Client: Which surface of the target, a muconolactone isomerase domain-containing protein from Dictyobacter, does this nanobody cover?

The target sequence is MKWMIDITFKEGSQAELGQLVQQERQHVAEGKAQGLIDGLYISAPDVARPQVWIIVNGDTEEQVRQYLSTFPMFPYMTPTIIKLV

The starting nanobody is QVQLVESGGGSVQAGGSLRLSCAASGYILNFFYVGWFRQAPGKEREGVAALLILIDRPYYADSVKGRFTVSLDNAKNTVYLQMNSLKPEDTALYYCAATNGLYIAPLRPESYDYWGQGTQVTVSA

This is the structural model for those sequences.
Amino acid sequence: MKWMIDITFKEGSQAELGQLVQQERQHVAEGKAQGLIDGLYISAPDVARPQVWIIVNGDTEEQVRQYLSTFPMFPYMTPTIIKLV
Amino acid sequence: QVQLVESGGGSVQAGGSLRLSCAASGYILNFFYVGWFRQAPGKEREGVAALLILIDRPYYADSVKGRFTVSLDNAKNTVYLQMNSLKPEDTALYYCAATNGLYIAPLRPESYDYWGQGTQVTVSA
Repeated sequence: MKWMIDITFKEGSQAELGQLVQQERQHVAEGKAQGLIDGLYISAPDVARPQVWIIVNGDTEEQVRQYLSTFPMFPYMTPTIIKLV
Repeated sequence: QVQLVESGGGSVQAGGSLRLSCAASGYILNFFYVGWFRQAPGKEREGVAALLILIDRPYYADSVKGRFTVSLDNAKNTVYLQMNSLKPEDTALYYCAATNGLYIAPLRPESYDYWGQGTQVTVSA
């Protein structure tokens, strides 16, 4: 089952996020290799609501939230989880 | 405190190739984007290529698509710009730049916070 995770980051976290890019990159690569992550997308510039989207595989919303909590950048995320057909 | 250093510039005849390197004094993987820019005399600085580090997503100016390739060597802490099929119009001072901005225009110079000193590329007819 596929889920879209709409992510925004907490205001003022840019420096903290930069320090986590390497760890996040590795985590995303591992998730893709395990079939947990289908894709990651970032909004184009100049859109009204800039954000990140991650497509993940999971059986339940709770499992998806648990997986999100393992992301290095998770402390700075404000996620919205949307079930896909 | 972050310092970016370009290398690999030089002179080459049209049709030739060069590879530019960008190294950081800190860890280059601590940026969301690393980009390559160039400035010819009398012209504004323009974006050439960029790499979204998080997911290895490249961006290219239309004028260099199919000829230039941006890549990352994590083990060497280095971002490369491979330039093939060079033309005299590619002659410029080439800069490496980096930013922790996530929601940026990747090829716009104003999106970038840290800049190298540049390396000269000269392509003769």

Consultant: It covers one side of a helix, the neighbouring strands and nearby loops. Numbering runs sequentially along each chain, without an antibody scheme. The binder's CDR1 meets the helix around Val21 and Gln22, CDR2 spans Arg25 to Leu40 and Ile42, and CDR3 reaches Phe9 and the loop around Pro45. All structures and outcomes here are computed predictions, untested by experiment.

Client: What does p.Leu29Ser do in CDR1?

Consultant: The mutant ranks better and becomes the current lead. Leucine lies against the target's Gln22 and Arg25. Serine leaves Arg25 but stays against Gln22, hydrogen bonding to it, and the binder's Asn30 now meets Gln19. A smaller side chain may fit this polar stretch of helix more easily.

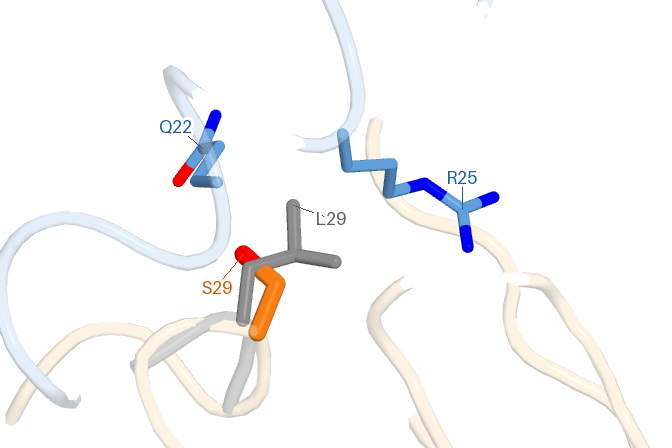
The change p.Leu29Ser beside Gln22 and Arg25, with the old side chain gray, the new one orange and target residues blue. These views use one predicted model apiece and draw its polar contacts as dashes; a bond that most other predictions lack is treated as absent in the text.

Client: And p.Phe31His, in the same loop?

Consultant: The modelled interface improves, so this change is carried forward too. Either ring only grazes the target's Gly18 and Val21. Elsewhere, the binder's Ile55 gains contact with Ile42 and its Pro106 with Pro45, while Tyr103 leaves Ile42. Any benefit seems indirect, since histidine's own contacts don't explain it.

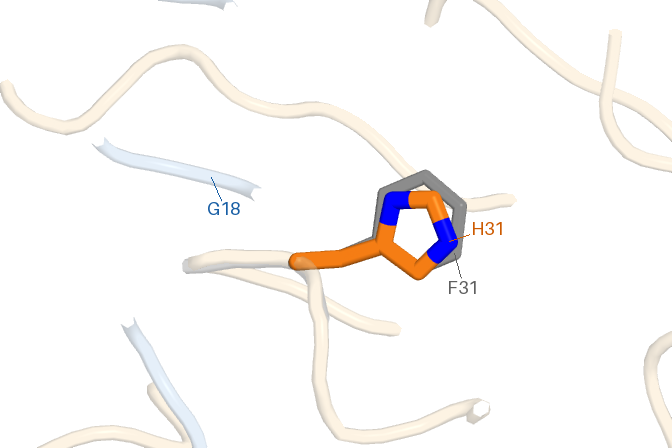
The change p.Phe31His near the target's Gly18.

Client: What about p.Ser29Gly + p.Leu102Phe?

Consultant: Predicted binding is far weaker. Glycine keeps a backbone hydrogen bond to the target's Gln22 but no longer rests against it. In CDR3, phenylalanine retains leucine's contacts with Phe9 and Ile42 and adds Val52, while the binder's Asn100 leaves Gly18. A looser CDR1 or a crowding ring could be responsible; the pair doesn't separate them.

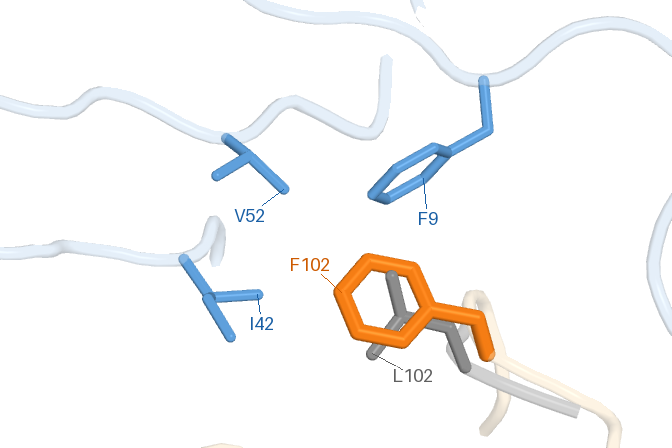
The change p.Leu102Phe with the target's Phe9, Ile42 and Val52.

Client: How does p.Asp56Phe fare in CDR2?

Consultant: Predicted affinity falls. Aspartate forms a salt bridge with the target's Arg25, whereas phenylalanine merely lies against it. The backbone hydrogen bond from the binder's Ile53 to that arginine also disappears. A ring apparently cannot replace the pairing of opposite charges.

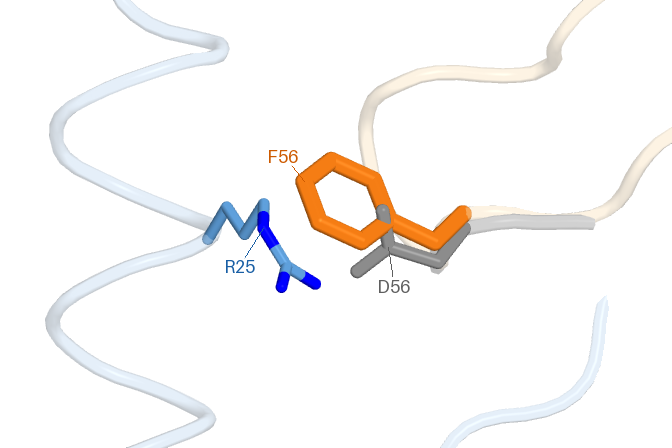
The change p.Asp56Phe beside the target's Arg25.

Client: And p.Asp56Glu?

Consultant: It ranks about level, so the current lead keeps aspartate. Glutamate preserves the salt bridge to Arg25, and the binder's Tyr59 settles against Pro45. Together with the phenylalanine mutant, this suggests that negative charge matters here more than exact length.

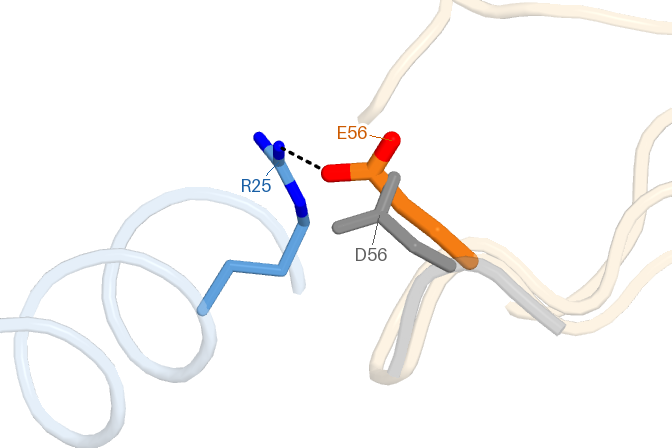
The change p.Asp56Glu beside the target's Arg25.

Client: What happens with p.Ile104Val in CDR3?

Consultant: The modelled interaction is essentially unchanged, and isoleucine stays. Both side chains only brush the target's Pro45, so removing a methyl group probably sacrifices little. The binder's Tyr59 again closes on Pro45, with no evident benefit.

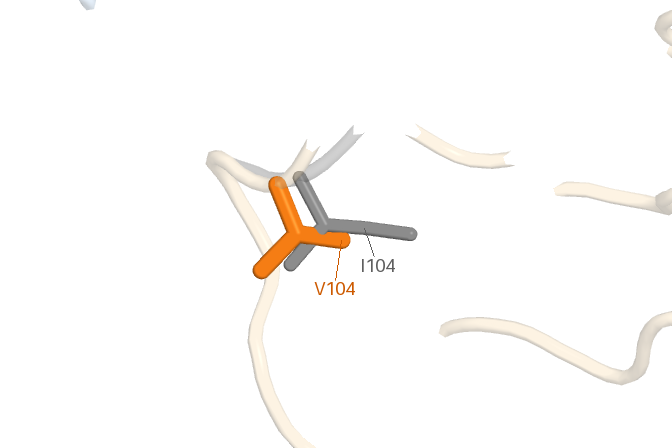
The change p.Ile104Val, with no target residue close enough to be drawn.

Client: What about p.Leu52Ile in CDR2?

Consultant: This mutant ranks far worse. Both isomers make only glancing contact with the target's Ile42. The binder's Leu54 loses Arg25 and its Pro106 loses Pro45, although Tyr103 regains Ile42. Isoleucine branches closer to the backbone and may distort the loop, but the direct contacts don't account for so large a drop.

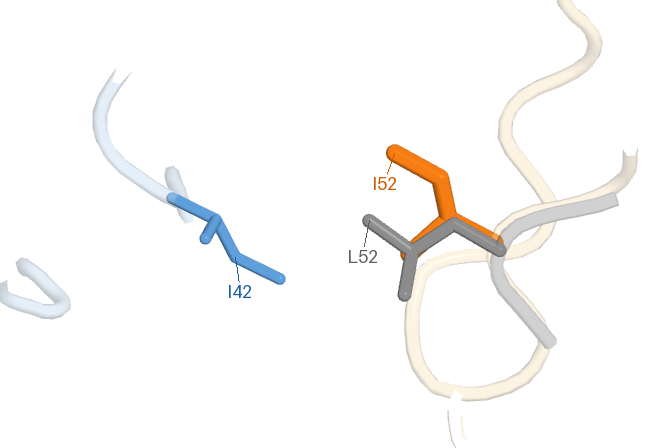
The change p.Leu52Ile near the target's Ile42.

Client: How does p.Asn30Asp compare in CDR1?

Consultant: The modelled interaction gets weaker. Aspartate sits against the target's Gln19 just as asparagine does. The binder's Ile55 and Pro106 lose Ile42 and Pro45 respectively, while Tyr103 regains Ile42 and Asn100 makes a backbone hydrogen bond to Gln14. Possibly the new charge is unfavorable with no positive partner in contact.

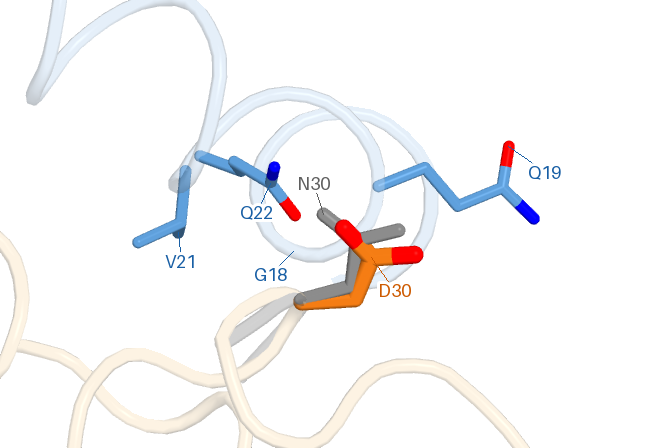
The change p.Asn30Asp with the target's Gly18, Gln19, Val21 and Gln22.

Client: And p.Ser29Ala?

Consultant: Predicted affinity holds steady, and serine remains. Alanine loses the side-chain hydrogen bond to the target's Gln22, but still rests against it and keeps the bond between the two backbones. Serine's advantage over leucine therefore seems to come more from its size than its hydroxyl.

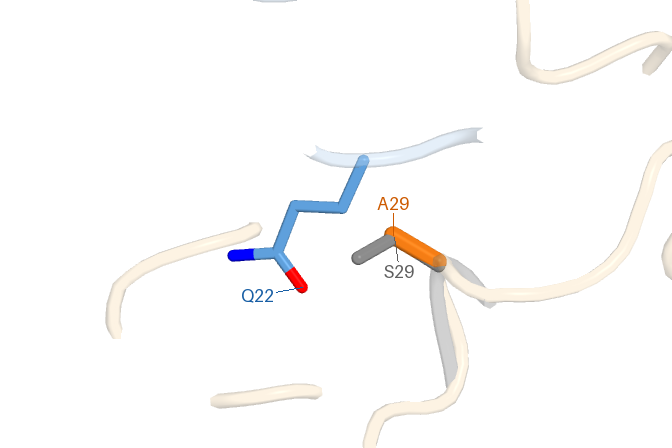
The change p.Ser29Ala beside the target's Gln22.

Client: What does p.Ile55Tyr do in CDR2?

Consultant: The modelled interface deteriorates sharply. Isoleucine nestles against the target's Leu40 and Ile42; tyrosine keeps Leu40 but trades Ile42 for Val28 and Val52. New contacts appear, including a hydrogen bond from the binder's Arg57 to the Leu40 backbone. However, its Asn30, Leu54 and Asn100 come away from Gln19, Arg25 and Gly18 respectively. The bulky ring may be levering the binder out of position on the helix.

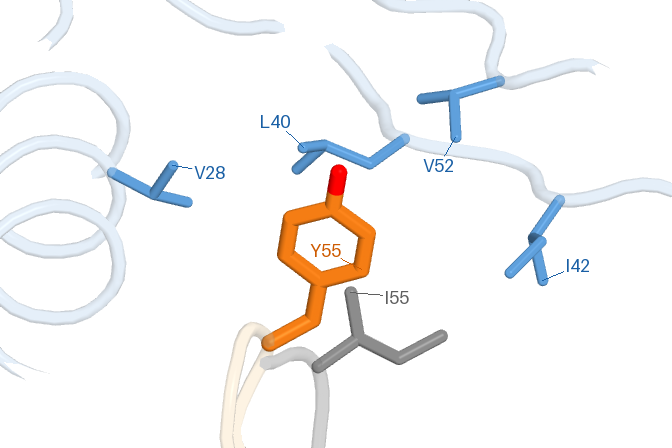
The change p.Ile55Tyr among the target's Val28, Leu40, Ile42 and Val52.

Client: What about p.Phe32Leu + p.Leu54Thr?

Consultant: It ranks much worse, and no reliable binding arrangement is predicted. In the current lead, Phe32 of CDR1 covers the target's hydrophobic Leu17, Val21 and Met73, while Leu54 of CDR2 lies along Glu24 and Arg25. Shrinking both plausibly removes too much buried surface, though either change could dominate.

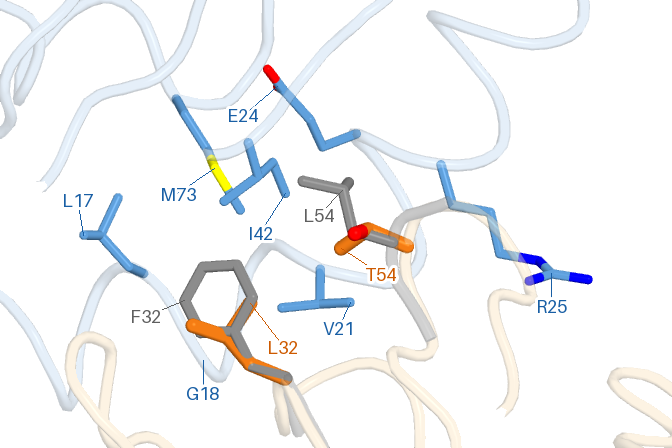
The changes p.Phe32Leu + p.Leu54Thr laid onto the current lead's pose, with target residues including Leu17, Val21, Glu24, Arg25 and Met73.

Client: And p.Tyr27His in CDR1?

Consultant: Predicted binding is much the same, so tyrosine stays. It lies against the target's Gln22, whereas histidine hydrogen bonds to it, and the binder's Tyr59 gains Pro45. The glutamine seems to accommodate either kind of contact.

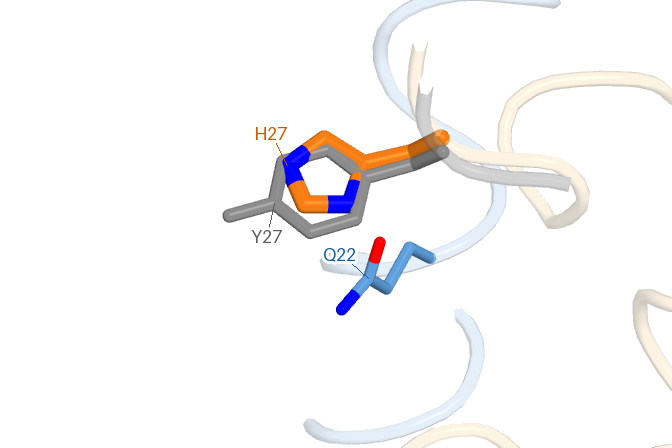
The change p.Tyr27His beside the target's Gln22.

Client: How does p.Ala105Glu fare in CDR3?

Consultant: The ranking hardly moves, and the change is not kept. Alanine just skims the target's Pro45, while glutamate brings a negative charge near the likewise negative Asp46. Repulsion might be expected, but a flexible side chain at the interface's edge may escape much of it.

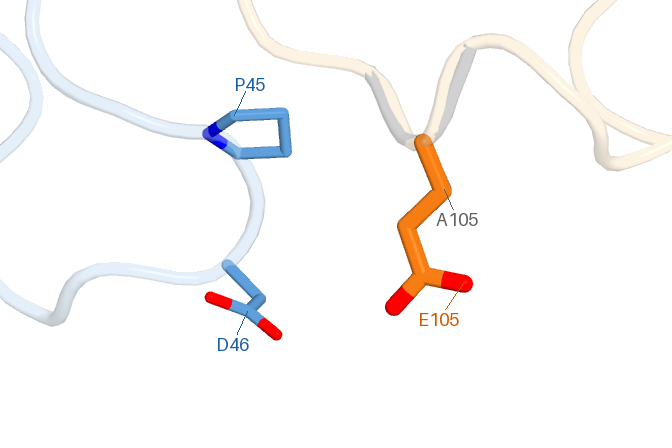
The change p.Ala105Glu near the target's Pro45 and Asp46.

Client: What about p.Tyr59Asp in CDR2?

Consultant: The modelled interaction is about as strong, and the current lead stands. Tyrosine only grazes the target's Pro45, and aspartate has no consistent partner. The binder's Tyr103 gains Ile42 and Val52, while Ile55 loses Ile42 and Pro106 loses Pro45. Position 59 appears peripheral.

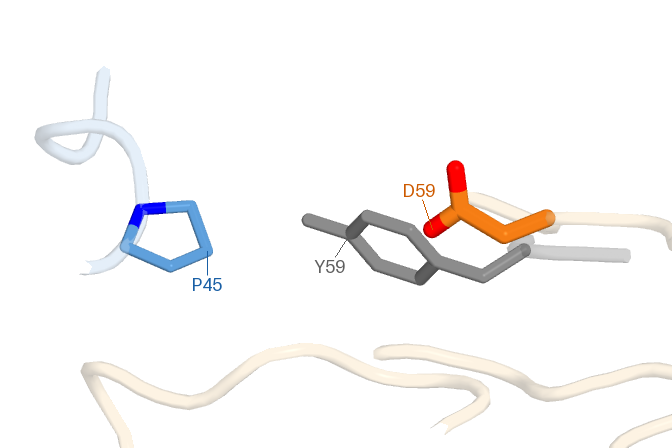
The change p.Tyr59Asp near the target's Pro45.

Client: And p.Ile53Glu, in the same loop?

Consultant: Predicted affinity falls steeply. Isoleucine rests on the target's Val21 and hydrogen bonds to Arg25 through its backbone. Glutamate scarcely reaches either and forms no salt bridge. The binder's Ser29 also loses its backbone bond and close fit with Gln22, and Tyr103 replaces Ile55 on Ile42. A charge seems poorly suited beside the nonpolar valine, even with an arginine nearby.

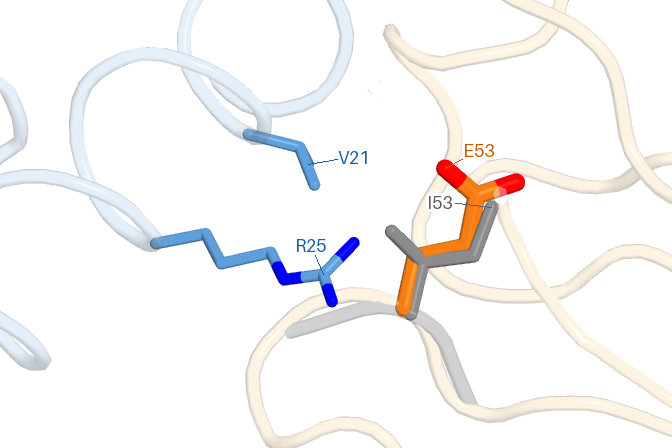
The change p.Ile53Glu with the target's Val21 and Arg25.

Client: What comes of p.Phe32Ile + p.Ile55Leu?

Consultant: The modelled interaction gets much weaker. Leucine at 55 keeps the target's Leu40 and Ile42, but isoleucine at 32 loses Leu17 and Met73 and only brushes Val21. The binder's Ser29, Asn30 and Leu54 also lose helix contacts, despite gains by Asp56, Arg57 and Tyr103. Losing the aromatic ring is a plausible cause, though neither change is isolated.

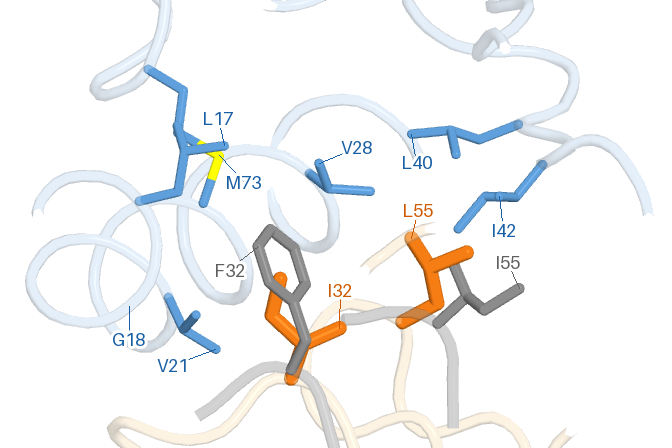
The changes p.Phe32Ile + p.Ile55Leu, with target residues including Leu17, Val21, Leu40, Ile42 and Met73.

Client: What comes of p.Phe32Trp + p.Ala105Trp?

Consultant: Predicted binding is stronger, making this mutant the current lead. Trp32 keeps the target's Val21 and Met73, though not Leu17. Trp105 spreads across Ala44, Pro45 and Asp46, where alanine only skimmed the proline. The binder's Leu54 gains Leu40, Arg57 hydrogen bonds to that residue's backbone, and Tyr103 regains Ile42. Meanwhile Ile53 leaves Val21, Ile55 leaves Ile42 and Asn100 leaves Gly18. Broader coverage of the loop may help, but neither tryptophan can be credited alone.

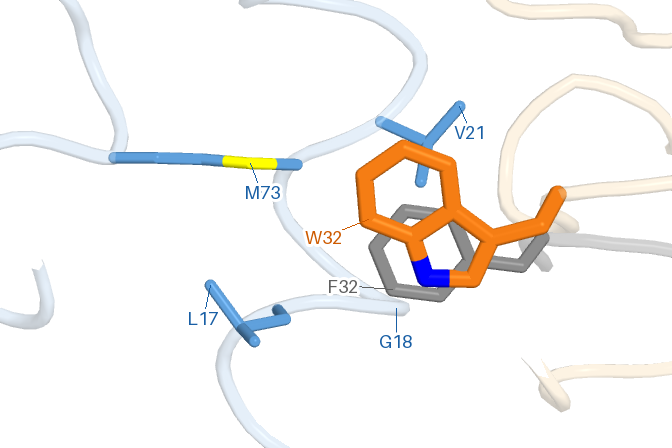
The change p.Phe32Trp with the target's Leu17, Gly18, Val21 and Met73.

Client: And p.His31Tyr on that background?

Consultant: It ranks about the same, so histidine is retained. Histidine lightly touches the target's Gly18 and Val21, and tyrosine only Val21. Both rings are more polar than the original phenylalanine, which may matter at this marginal position.

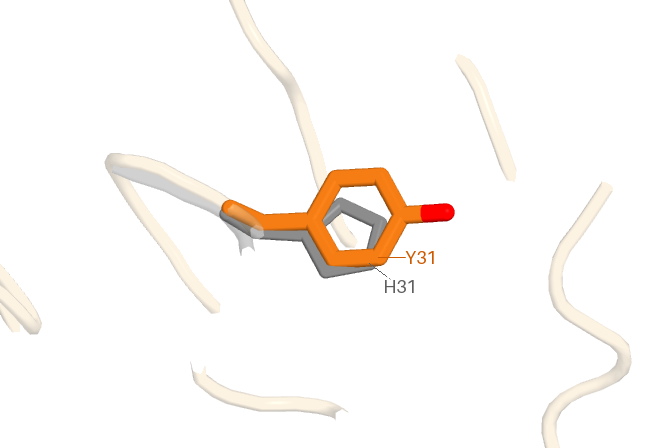
The change p.His31Tyr, with no target residue close enough to be drawn.

Client: What does p.Ile104Trp do?

Consultant: The mutant ranks far worse, with no trustworthy placement on the target. Isoleucine only brushes Pro45, and valine is tolerated in the earlier mutant, so this position may lack room for a large ring, or the ring may reshape CDR3.

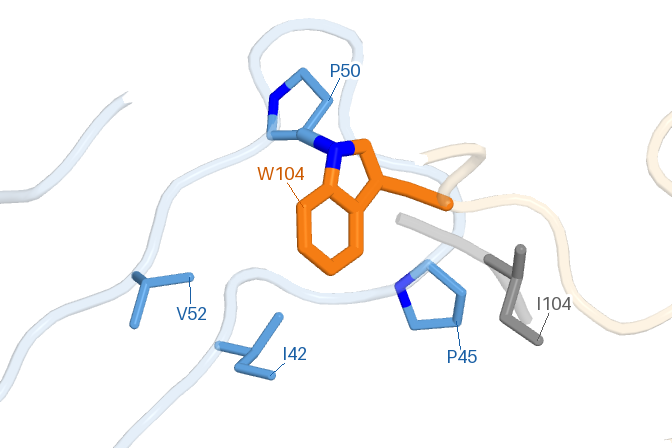
The change p.Ile104Trp with the target's Ile42, Pro45, Pro50 and Val52.

Client: Which design is best overall?

Consultant: The one carrying p.Leu29Ser + p.Phe31His + p.Phe32Trp + p.Ala105Trp. It ranks far better than the start, and its interface is predicted with confidence.

Its sequence is QVQLVESGGGSVQAGGSLRLSCAASGYISNHWYVGWFRQAPGKEREGVAALLILIDRPYYADSVKGRFTVSLDNAKNTVYLQMNSLKPEDTALYYCAATNGLYIWPLRPESYDYWGQGTQVTVSA

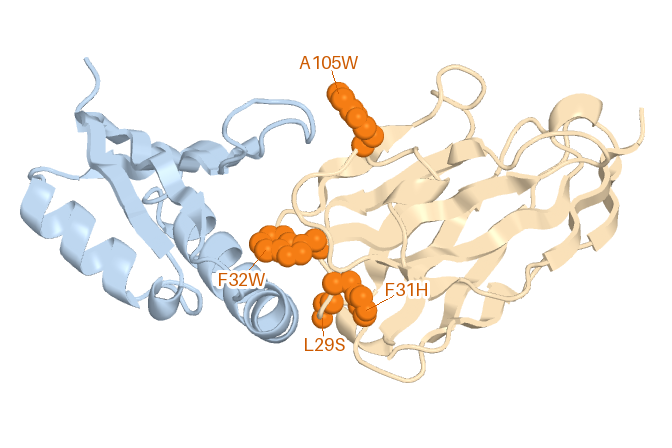
The final complex, with the target pale blue, the binder pale orange and side chains that differ from the start as orange spheres.

Client: So what does this target want from a binder?

Consultant: Along the helix, the predictions favor a small residue at binder position 29 against Gln22, neutral asparagine at 30, a polar ring at 31 and an acid at 56 to pair with Arg25. They also favor an aromatic at 32 over Val21 and Met73, although that evidence comes from paired changes.

Across the helix and strands, they favor keeping the aliphatic Leu52, Ile53, Leu54 and Ile55. In CDR3, Leu102 and Tyr103 cover the region around Ile42, and Trp105, introduced alongside Trp32, covers the Pro45 loop. Positions 27 and 59 look more forgiving.

They disfavor acids at 30 and 53, isoleucine at 52, bulky rings at 55 and 104, and giving up the salt bridge at 56. Glycine at 29 with phenylalanine at 102 also fares poorly, as do both pairs that shrink residue 32.